An isoleucine on a helix of the target, a DUF4058 family protein from a Planctomycetales bacterium, lay at the heart of the modelled site, ringed by side chains of the starting nanobody. Nearby, the nanobody's CDR3 loop ran alongside a target strand and paired with its backbone.

Target sequence: MSARNPFPGINPFLEGSWPDVHTALIGYIRETLSEGLPPDLVARAKEEVSVNRSTSPPAHYRADVAVNAVWPPVLPELNPHAASSETAVAEPDIIELEHPPSRWIEIRDTSGQLITVIEVLSPTNKQGIGRAIYLQKQQDYLAGGINLVEVDLLRIGLPPFFDADLVHLQPATGTRYLIVATRAIRPWQREVYYCPLRQRLPAVRVPLRATDADAVLDIQPLVDRVYRTGRYWQALHGELPGPALPEADAAWVRQQLASSS

Starting nanobody: QWQLVESGGGLVQAGGSLRLSCTASGFSEPRPFMGWYRQTAGNEREWVAFILNDDNIDYADSVKGRFTISRDNAKNTVYLQMNSLKPEDTAVYYCATIEFTFPSGFERYEYWGQGTPVTVSS

The predicted pose of the binder on its target:
């Protein structure tokens, strides 16, 4: 298998390893945006911090979602052929932490004022109560006067719209992904980039300050880099992650894999 | 200054009904998202229902068809109508909302009421 992404656009197998893919994309988006921003704007990756407030402390008032990812209790063997160092490998103390929080990219000016946020959606943002909580976050961004770019490269769940607004999307004629930009000065409008499975991801506009020209974000090279650096050719041997594709699209995926072998 | 006040809990026989209320006050803006959660002794709090606008409503599978969430925006109050109650619905019921703030670096603030106990006897 080549290290080259065999798909012209998003690789649908990446959806099966989304926590790793998401982490890498966040870093790469920050990096590539930093190269194209006005010199007085800065892009940073940020993590969500939760703060509980209660009128009284119930015994178990924090609603923790059970996380069943358990790391092995012992360290794996070292690769005897890894790049060597003159220094002995240290013995770590192993501690267990809470699951990593959500991440996004913030673009701020030199005074620290938040200008634009780029969200890369995770499955939690697209389903059930997680979707409702994410849509509240979306509204809070816009009420705060912050531009928003939402990168939705997942087939699972619903796109980042209220149910009543879904009717305004073009009817899908095949499998597709979405990138959506919202300008804080026009919070009732959505700039929707439809990203068909079979096509290269489009380069998209990233709104900045009203006096700035838009930045440009081209995610396709970053997806290709995730595939290569994450060695995701191994994932192509497994089943395509759900939800199931329509048969015509599934056949197309199989054809792409056969052509690249 | 902010408050979430639940009411309407109590003791009811299986098959009966209760209506819980949650009144919000002291927030700088109305909160479009409101959720109901419940907790039994020794267990984690579980989601029961949420409302985000009048058109984004959903329920946990265990209560779907029996519980109805609704909102009166004039009173800043969210209701949970609980019908066909079962002993397994016995819990302390909490309402909650969330706020994302930007001066504090995109913190997710979770606001919880005191809870209202519901007991369903067999």
């Amino acid at each position: 298998m080549s290290a080259r992404n065999p798909f012209p656009g998003i690789n649908p197998f990446l959806e099966g390893s989304w926590p790793d893919v998401h982490t890498a994309l966040i870093g790469y988006i920050r990096e590539t945006l930093s190269e194209g921003l006005p010199p007085d704007l800065v892009a940073r990756a940020k993590e969500e911090v939760s703060v509980n407030r209660s009128t009284s402390p119930p015994a178990h008032y924090r609603a923790d979602v059970a996380v069943n990812a358990v790391w092995p209790p012992v360290l794996p063997e070292l690769n005897p052929h890894a790049a060597s160092s003159e220094t002995a490998v240290a013995e770590p103390d192993i501690i267990e932490l809470e699951h990593p929080p959500s991440r996004w990219i913030e673009i701020r000016d030199t005074s620290g004022q938040l200008i634009t946020v780029i969200e890369v959606l995770s499955p939690t943002n697209k389903q059930g109560i997680g979707r409702a909580i994410y849509l509240q976050k979306q509204q809070d961004y816009l009420a705060g006067g912050i531009n928003l770019v939402e990168v939705d490269l997942l087939r699972i769940g619903l796109p980042p719209f209220f149910d009543a607004d879904l009717v305004h999307l073009q009817p899908a004629t095949g499998t597709r992904y979405l990138i959506v930009a919202t300008r804080a000065i026009r919070p009732w409008q959505r700039e929707v980039y439809y990203c068909p499975l079979r096509q290269r991801l489009p380069a998209v506009r990233v709104p900045l300050r009203a006096t700035d020209a838009d930045a440009v974000l081209d995610i396709q090279p970053l997806v290709d880099r995730v595939y290569r650096t994450g060695r995701y050719w191994q994932a192509l041997h497994g089943e395509l992650p759900g939800p199931a594709l329509p048969e015509a699209d599934a056949a197309w995926v199989r054809q792409q894999l056969a052509s690249s072998s | 200054q902010w408050q979430l006040v639940e009411s309407g809990g109590g003791l009811v026989q299986a098959g009966g009904s209760l209506r819980l209320s949650c009144t919000a006050s002291g927030f700088s803006e109305p909160r479009p998202f409101m959720g109901w959660y419940r907790q039994t002794a020794g267990n984690e709090r579980e989601w029961v229902a949420f409302i985000l606008n009048d058109d984004n409503i959903d329920y946990a599978d265990s209560v779907k068809g029996r519980f109805t969430i609704s909102r009166d925006n004039a009173k800043n109050t969210v209701y949970l109508q609980m019908n066909s109650l079962k002993p397994e619905d016995t819990a302390v019921y909490y309402c909650a909302t969330i706020e994302f703030t930007f001066p504090s670096g995109f913190e997710r603030y979770e606001y919880w009421g005191q809870g209202t106990p519901v007991t369903v006897s067999s």

Every structure here was predicted, and every binding outcome was inferred from those structures rather than measured. Residues are numbered sequentially along each chain, not by an antibody convention. Each candidate was compared with the parent sequence, the best design up to that point.

The first candidate, Y109T/E110M in CDR3, was predicted to stabilize the complex. Thr109 rested against target Val51 and Arg53 as the tyrosine had, and Met110 kept the backbone hydrogen bonds to those residues. Binder Phe102 newly reached target Leu114, and framework Trp112 gained a hydrogen bond to target Asn52. Threonine favors extended backbones and may have suited the strand pairing, although neither mutation was tested alone. Both were carried forward.

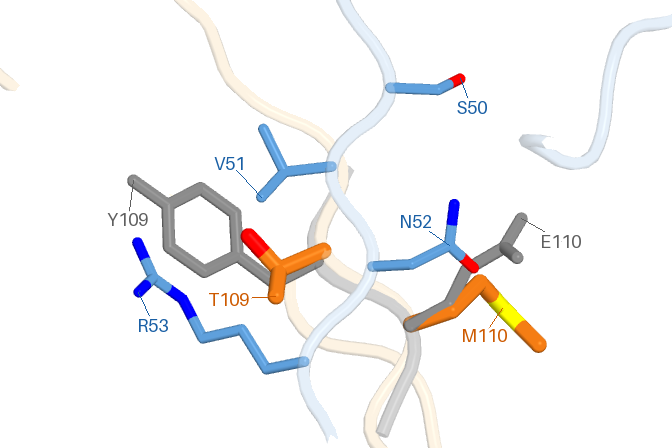
Y109T/E110M beside target Val51, Asn52 and Arg53, with old side chains in gray, new ones in orange and target residues in blue. Dashes in these pictures mark polar contacts in a single prediction; a bond that most other predictions lack is treated as absent in the text.

D58I/R108Y was expected to reduce affinity. In a shifted pose, Ile58 of CDR2 met target Ile129, where the aspartate had made no lasting contact. Binder Arg108, however, had formed salt bridges with target Glu48 and Asp64 and backbone hydrogen bonds with Val49 and Val51, whereas the tyrosine only lay against Ile133, the central isoleucine. The polar losses probably outweighed the hydrophobic gain, and the parent sequence was kept.

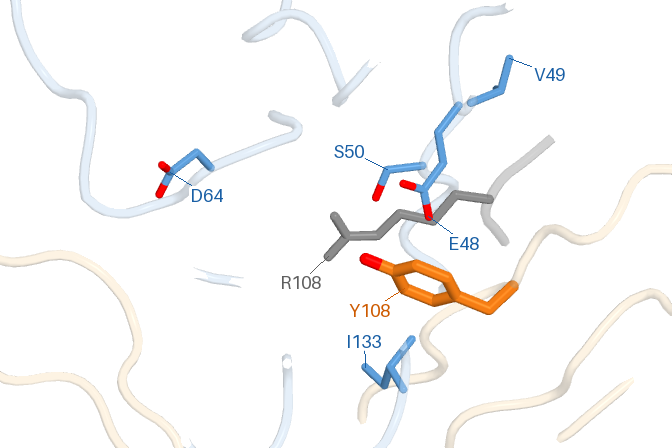
R108Y with target Glu48, Val49, Asp64 and Ile133.

For G105S/R108Y, the prediction was a strongly destabilized complex. The nanobody could not be placed reliably, so no new contacts were available to explain the result. Removing the arginine's salt bridges may again have contributed, but the effect of serine at binder position 105 could not be separated out.

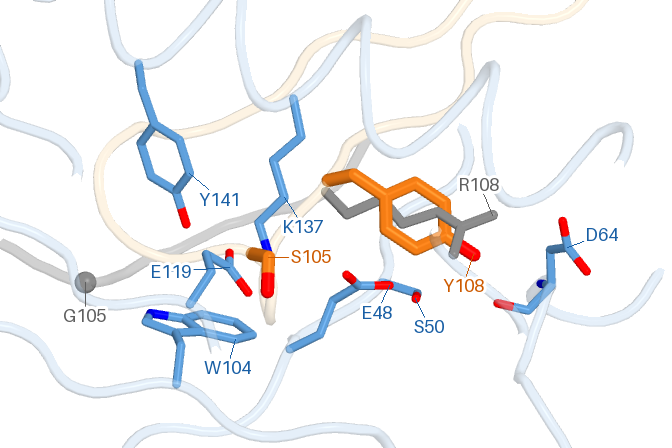
G105S/R108Y laid onto the parent pose, near target Glu48, Asp64, Trp104 and Tyr141.

The CDR3 pair S104G/F106W was expected to reduce affinity sharply. Binder Phe106 had nestled among target Glu48, Trp104, Lys137 and Tyr141, while the tryptophan touched target Trp104 and Glu106 and left the helix. Gly104 lost the serine's faint contact with target Arg108. Glycine may have loosened the loop, or the larger ring may have fitted this pose poorly.

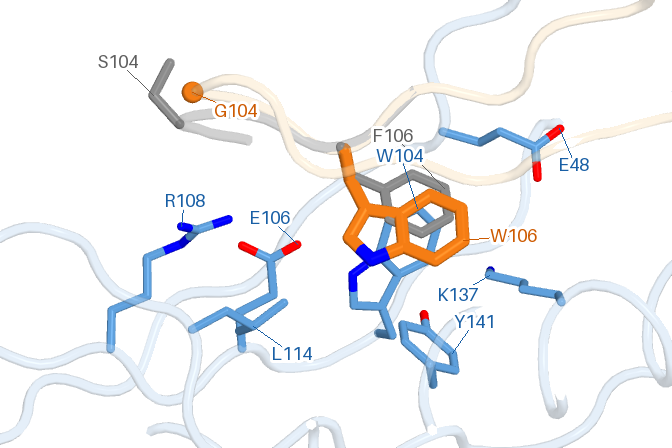
S104G/F106W with target Trp104, Glu106, Arg108, Lys137 and Tyr141.

Combined as D58I/F106W, two earlier mutations were predicted to stabilize the complex. The nanobody shifted, and Trp106 now lay along target Ile133, Lys137, Asp140 and Tyr141, forming a hydrogen bond with Asp140. An indole offers both a broad face and a donor that phenylalanine lacks. Binder Ile58 and Ile98 closed on target Ile129, and binder Asn53 bonded to target Gln136, although the salt bridge from binder Arg31 to Asp140 disappeared. Each mutation had fared badly in other company, suggesting that its value depended on context. This candidate became the parent sequence.

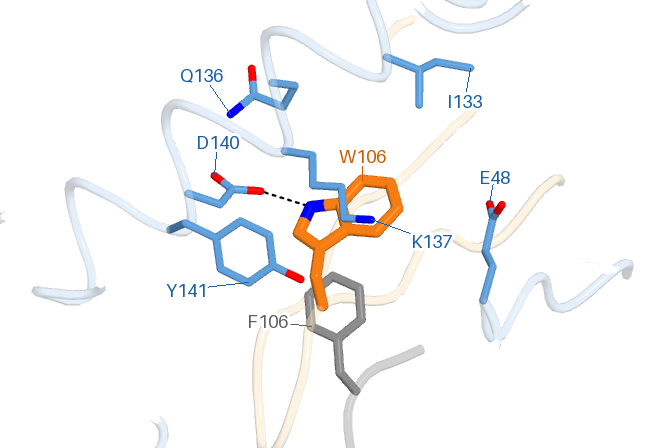
F106W with the old binder laid onto the new pose, beside target Ile133, Lys137, Asp140 and Tyr141.

Reduced affinity was expected for F100L/M110T. Leu100 kept the phenylalanine's contacts with target Ile133 and Gln136, and Thr110 preserved the strand pairing, so the local contacts explained little. The cost may have arisen elsewhere in CDR3, where Phe102 left target Leu114 and Ser104 lost a backbone hydrogen bond to target Arg108.

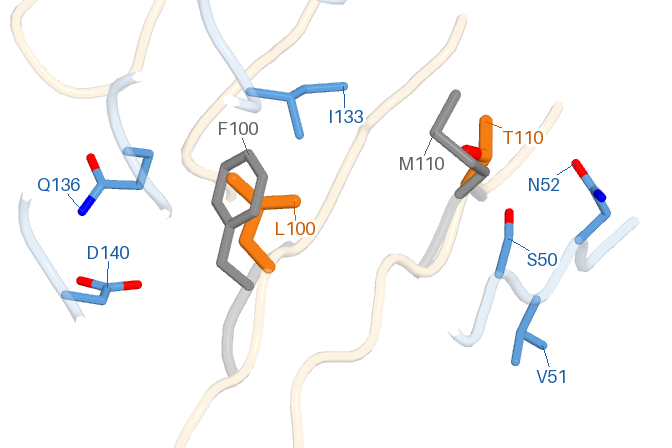
F100L/M110T with target Val51, Asn52, Ile133 and Gln136.

I98L/F100I was predicted to destabilize the complex severely. Leu98 held on to target Ile133 but lost Ile129, and Ile100 merely grazed Ile133, where phenylalanine had covered both it and Gln136. The pose moved, and binder Phe102 parted from target Leu114 and Ile146. Since both replacements were hydrophobic, this helix face seemed to require a particular shape as well.

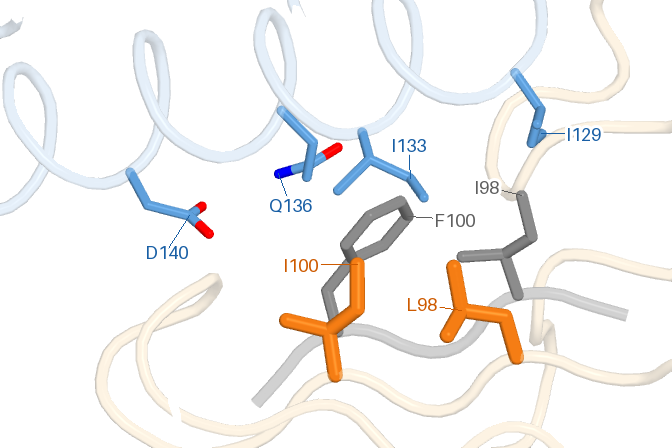
I98L/F100I with target Ile129, Ile133, Gln136 and Asp140.

The candidate N56K/G105S was expected to enhance affinity. Binder Gly105 had only brushed target Arg108, but serine leaned on target Lys46 and formed hydrogen bonds with Glu106 and Arg108. Its neighbor Ser104 also gained a bond to that arginine. A small hydroxyl that can both donate and accept suits such a patch of mixed charge. Position 56 in CDR2 made no persistent contact before or after, making serine the likelier, though unproven, contributor. Both mutations entered the parent sequence.

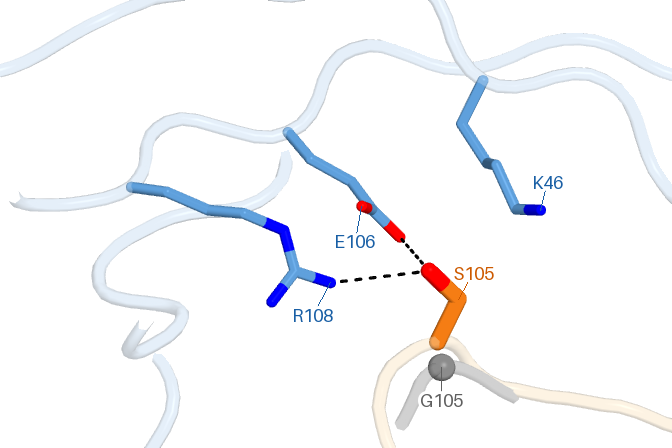
G105S with target Lys46, Glu106 and Arg108.

With I98V/F102R, the complex was predicted to be greatly destabilized, and no dependable pose emerged. In the parent sequence, Phe102 sat among target Leu114, Asp140, Tyr141 and Ile146, while Ile98 spanned Ile129 and Ile133. Arginine plausibly suited that largely nonpolar patch poorly despite the nearby aspartate, and the shorter valine may have compounded the loss.

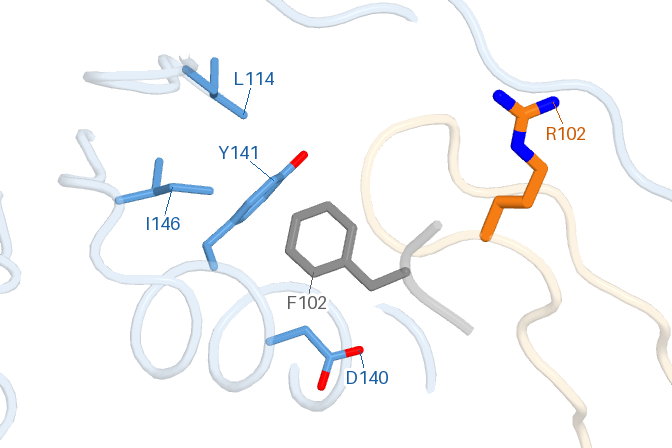
F102R with target Leu114, Asp140, Tyr141 and Ile146.

R108Y/M110R was expected to reduce affinity substantially. Tyr108 still touched target Ile133, but replaced the salt bridge to Glu48 with a hydrogen bond and packing. Arg110 lost the backbone bonds to target Val51 and Arg53 and only skimmed the strand. In the altered pose, binder Phe102 also left target Leu114 and Tyr141, suggesting that the disturbance spread along CDR3.

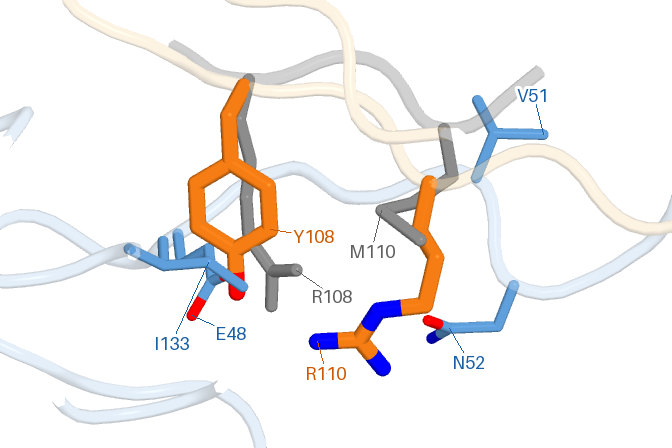
R108Y/M110R with target Glu48, Val51, Asn52 and Ile133.

A destabilized complex was predicted for F33L/E107S. Phe33 of CDR1 had covered target Ala132, Ile133 and Gln136, whereas leucine scarcely reached Ile129. Binder position 107 had no stable partner in either form, although the nearby Ser104 and Ser105 lost hydrogen bonds to target Arg108. Either the missing ring or an indirect change in the loop could have been responsible.

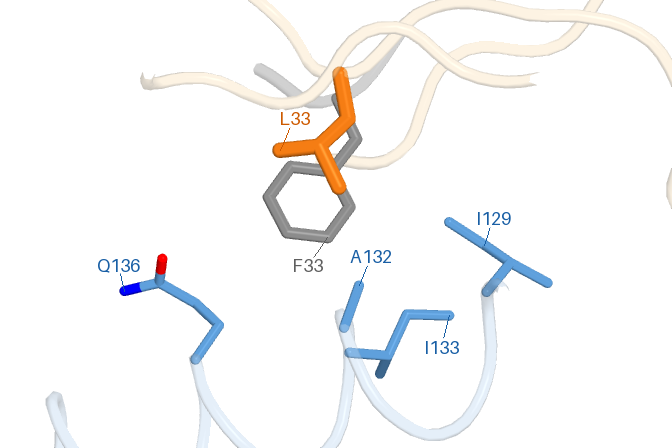
F33L with target Ile129, Ala132, Ile133 and Gln136.

D55G/W106F was expected to reduce affinity markedly. Of the tryptophan's partners on the target helix, phenylalanine retained only Tyr141, and the hydrogen bond to Asp140 vanished. Binder Arg108 regained backbone bonds to target Val49 and Val51, apparently without compensating. Position 55 in CDR2 had no steady contact either way, which pointed to the lost indole, though glycine could have acted indirectly.

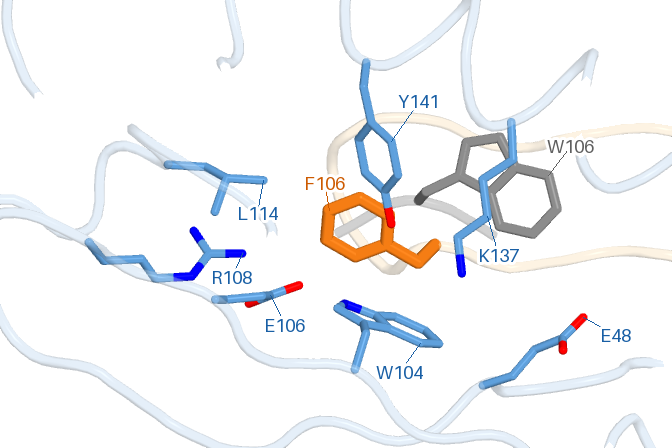
W106F with target Trp104, Glu106, Lys137 and Tyr141.

The pair S28I/F102L was predicted to destabilize the complex considerably. Position 28 in CDR1 did not engage the target with either side chain. Leu102 kept none of the phenylalanine's contacts with target Leu114, Asp140, Tyr141 and Ile146, perhaps because it lacked the reach and flat face of a ring. Framework contacts also changed, with Trp2 leaving target Arg53 and Ser54 and the Leu4 backbone bonding to target Thr55 and Ser56.

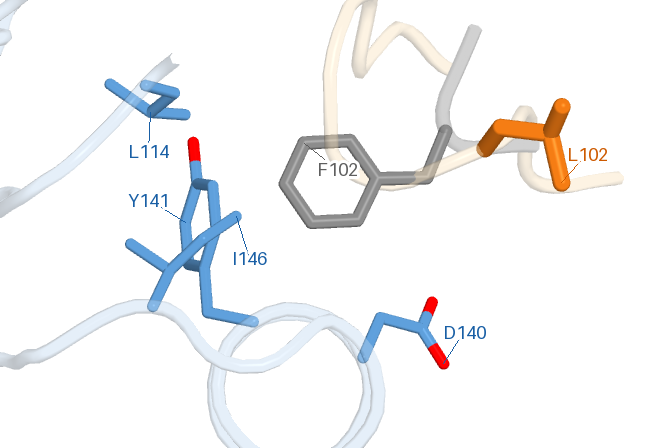
F102L with target Leu114, Asp140, Tyr141 and Ile146.

For W106F/M110R, affinity was expected to be much reduced. Arg110 maintained the strand pairing this time and added a salt bridge to target Glu98. The pose shifted, however, and Phe106 kept target Lys137 and Tyr141 while losing Ile133 and the hydrogen bond to Asp140. The new charge pair seemed unable to offset the poorer coverage of the helix, though the arginine may have carried its own cost.

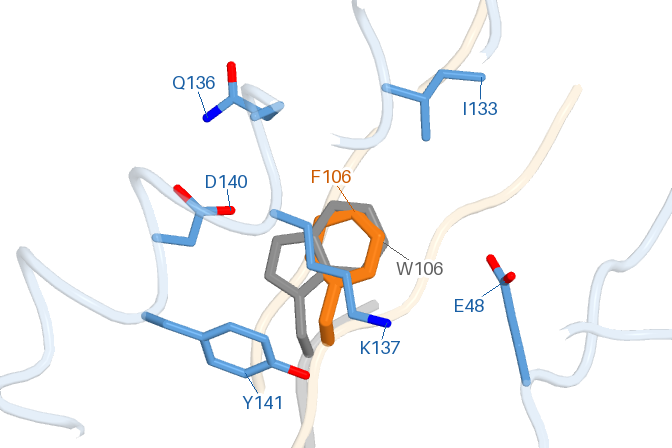
W106F with target Ile133, Lys137, Asp140 and Tyr141.

The best design overall therefore carried N56K/D58I/G105S/F106W/Y109T/E110M. Its interface was modelled with confidence, and together these mutations were expected to enhance affinity greatly over the starting nanobody.

Final sequence: QWQLVESGGGLVQAGGSLRLSCTASGFSEPRPFMGWYRQTAGNEREWVAFILNDDKIIYADSVKGRFTISRDNAKNTVYLQMNSLKPEDTAVYYCATIEFTFPSSWERTMYWGQGTPVTVSS

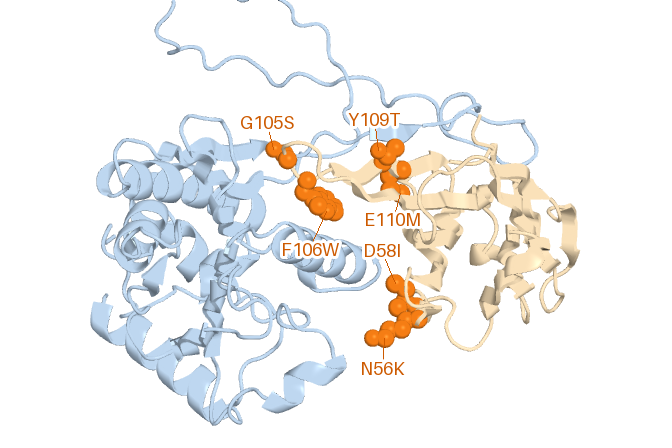
The final complex, with the target in pale blue, the binder in pale orange and side chains that differ from the start as orange spheres.

Against this target, the predictions favored close hydrophobic coverage of the helix. Binder Ile58 and Ile98 met target Ile129, the rings of Phe33 and Phe100 covered target Ile133 and Gln136, and Phe102 occupied the patch formed by target Leu114, Tyr141 and Ile146. In the presence of Ile58, they favored tryptophan at binder position 106, lying along the helix and bonding to target Asp140. At the polar margin, they favored serines at binder positions 104 and 105 facing target Arg108, and an arginine at binder position 108 facing target Glu48. Binder Thr109 and Met110 supported an extended backbone paired with target Val51 and Arg53.

The predictions disfavored candidates that shrank the interface aromatics, put a charge at binder position 102 or glycine at 104, exchanged binder Arg108 for tyrosine, or placed arginine at 110. Because all mutations were made in pairs, each of these preferences remained an inference about a residue in its particular context.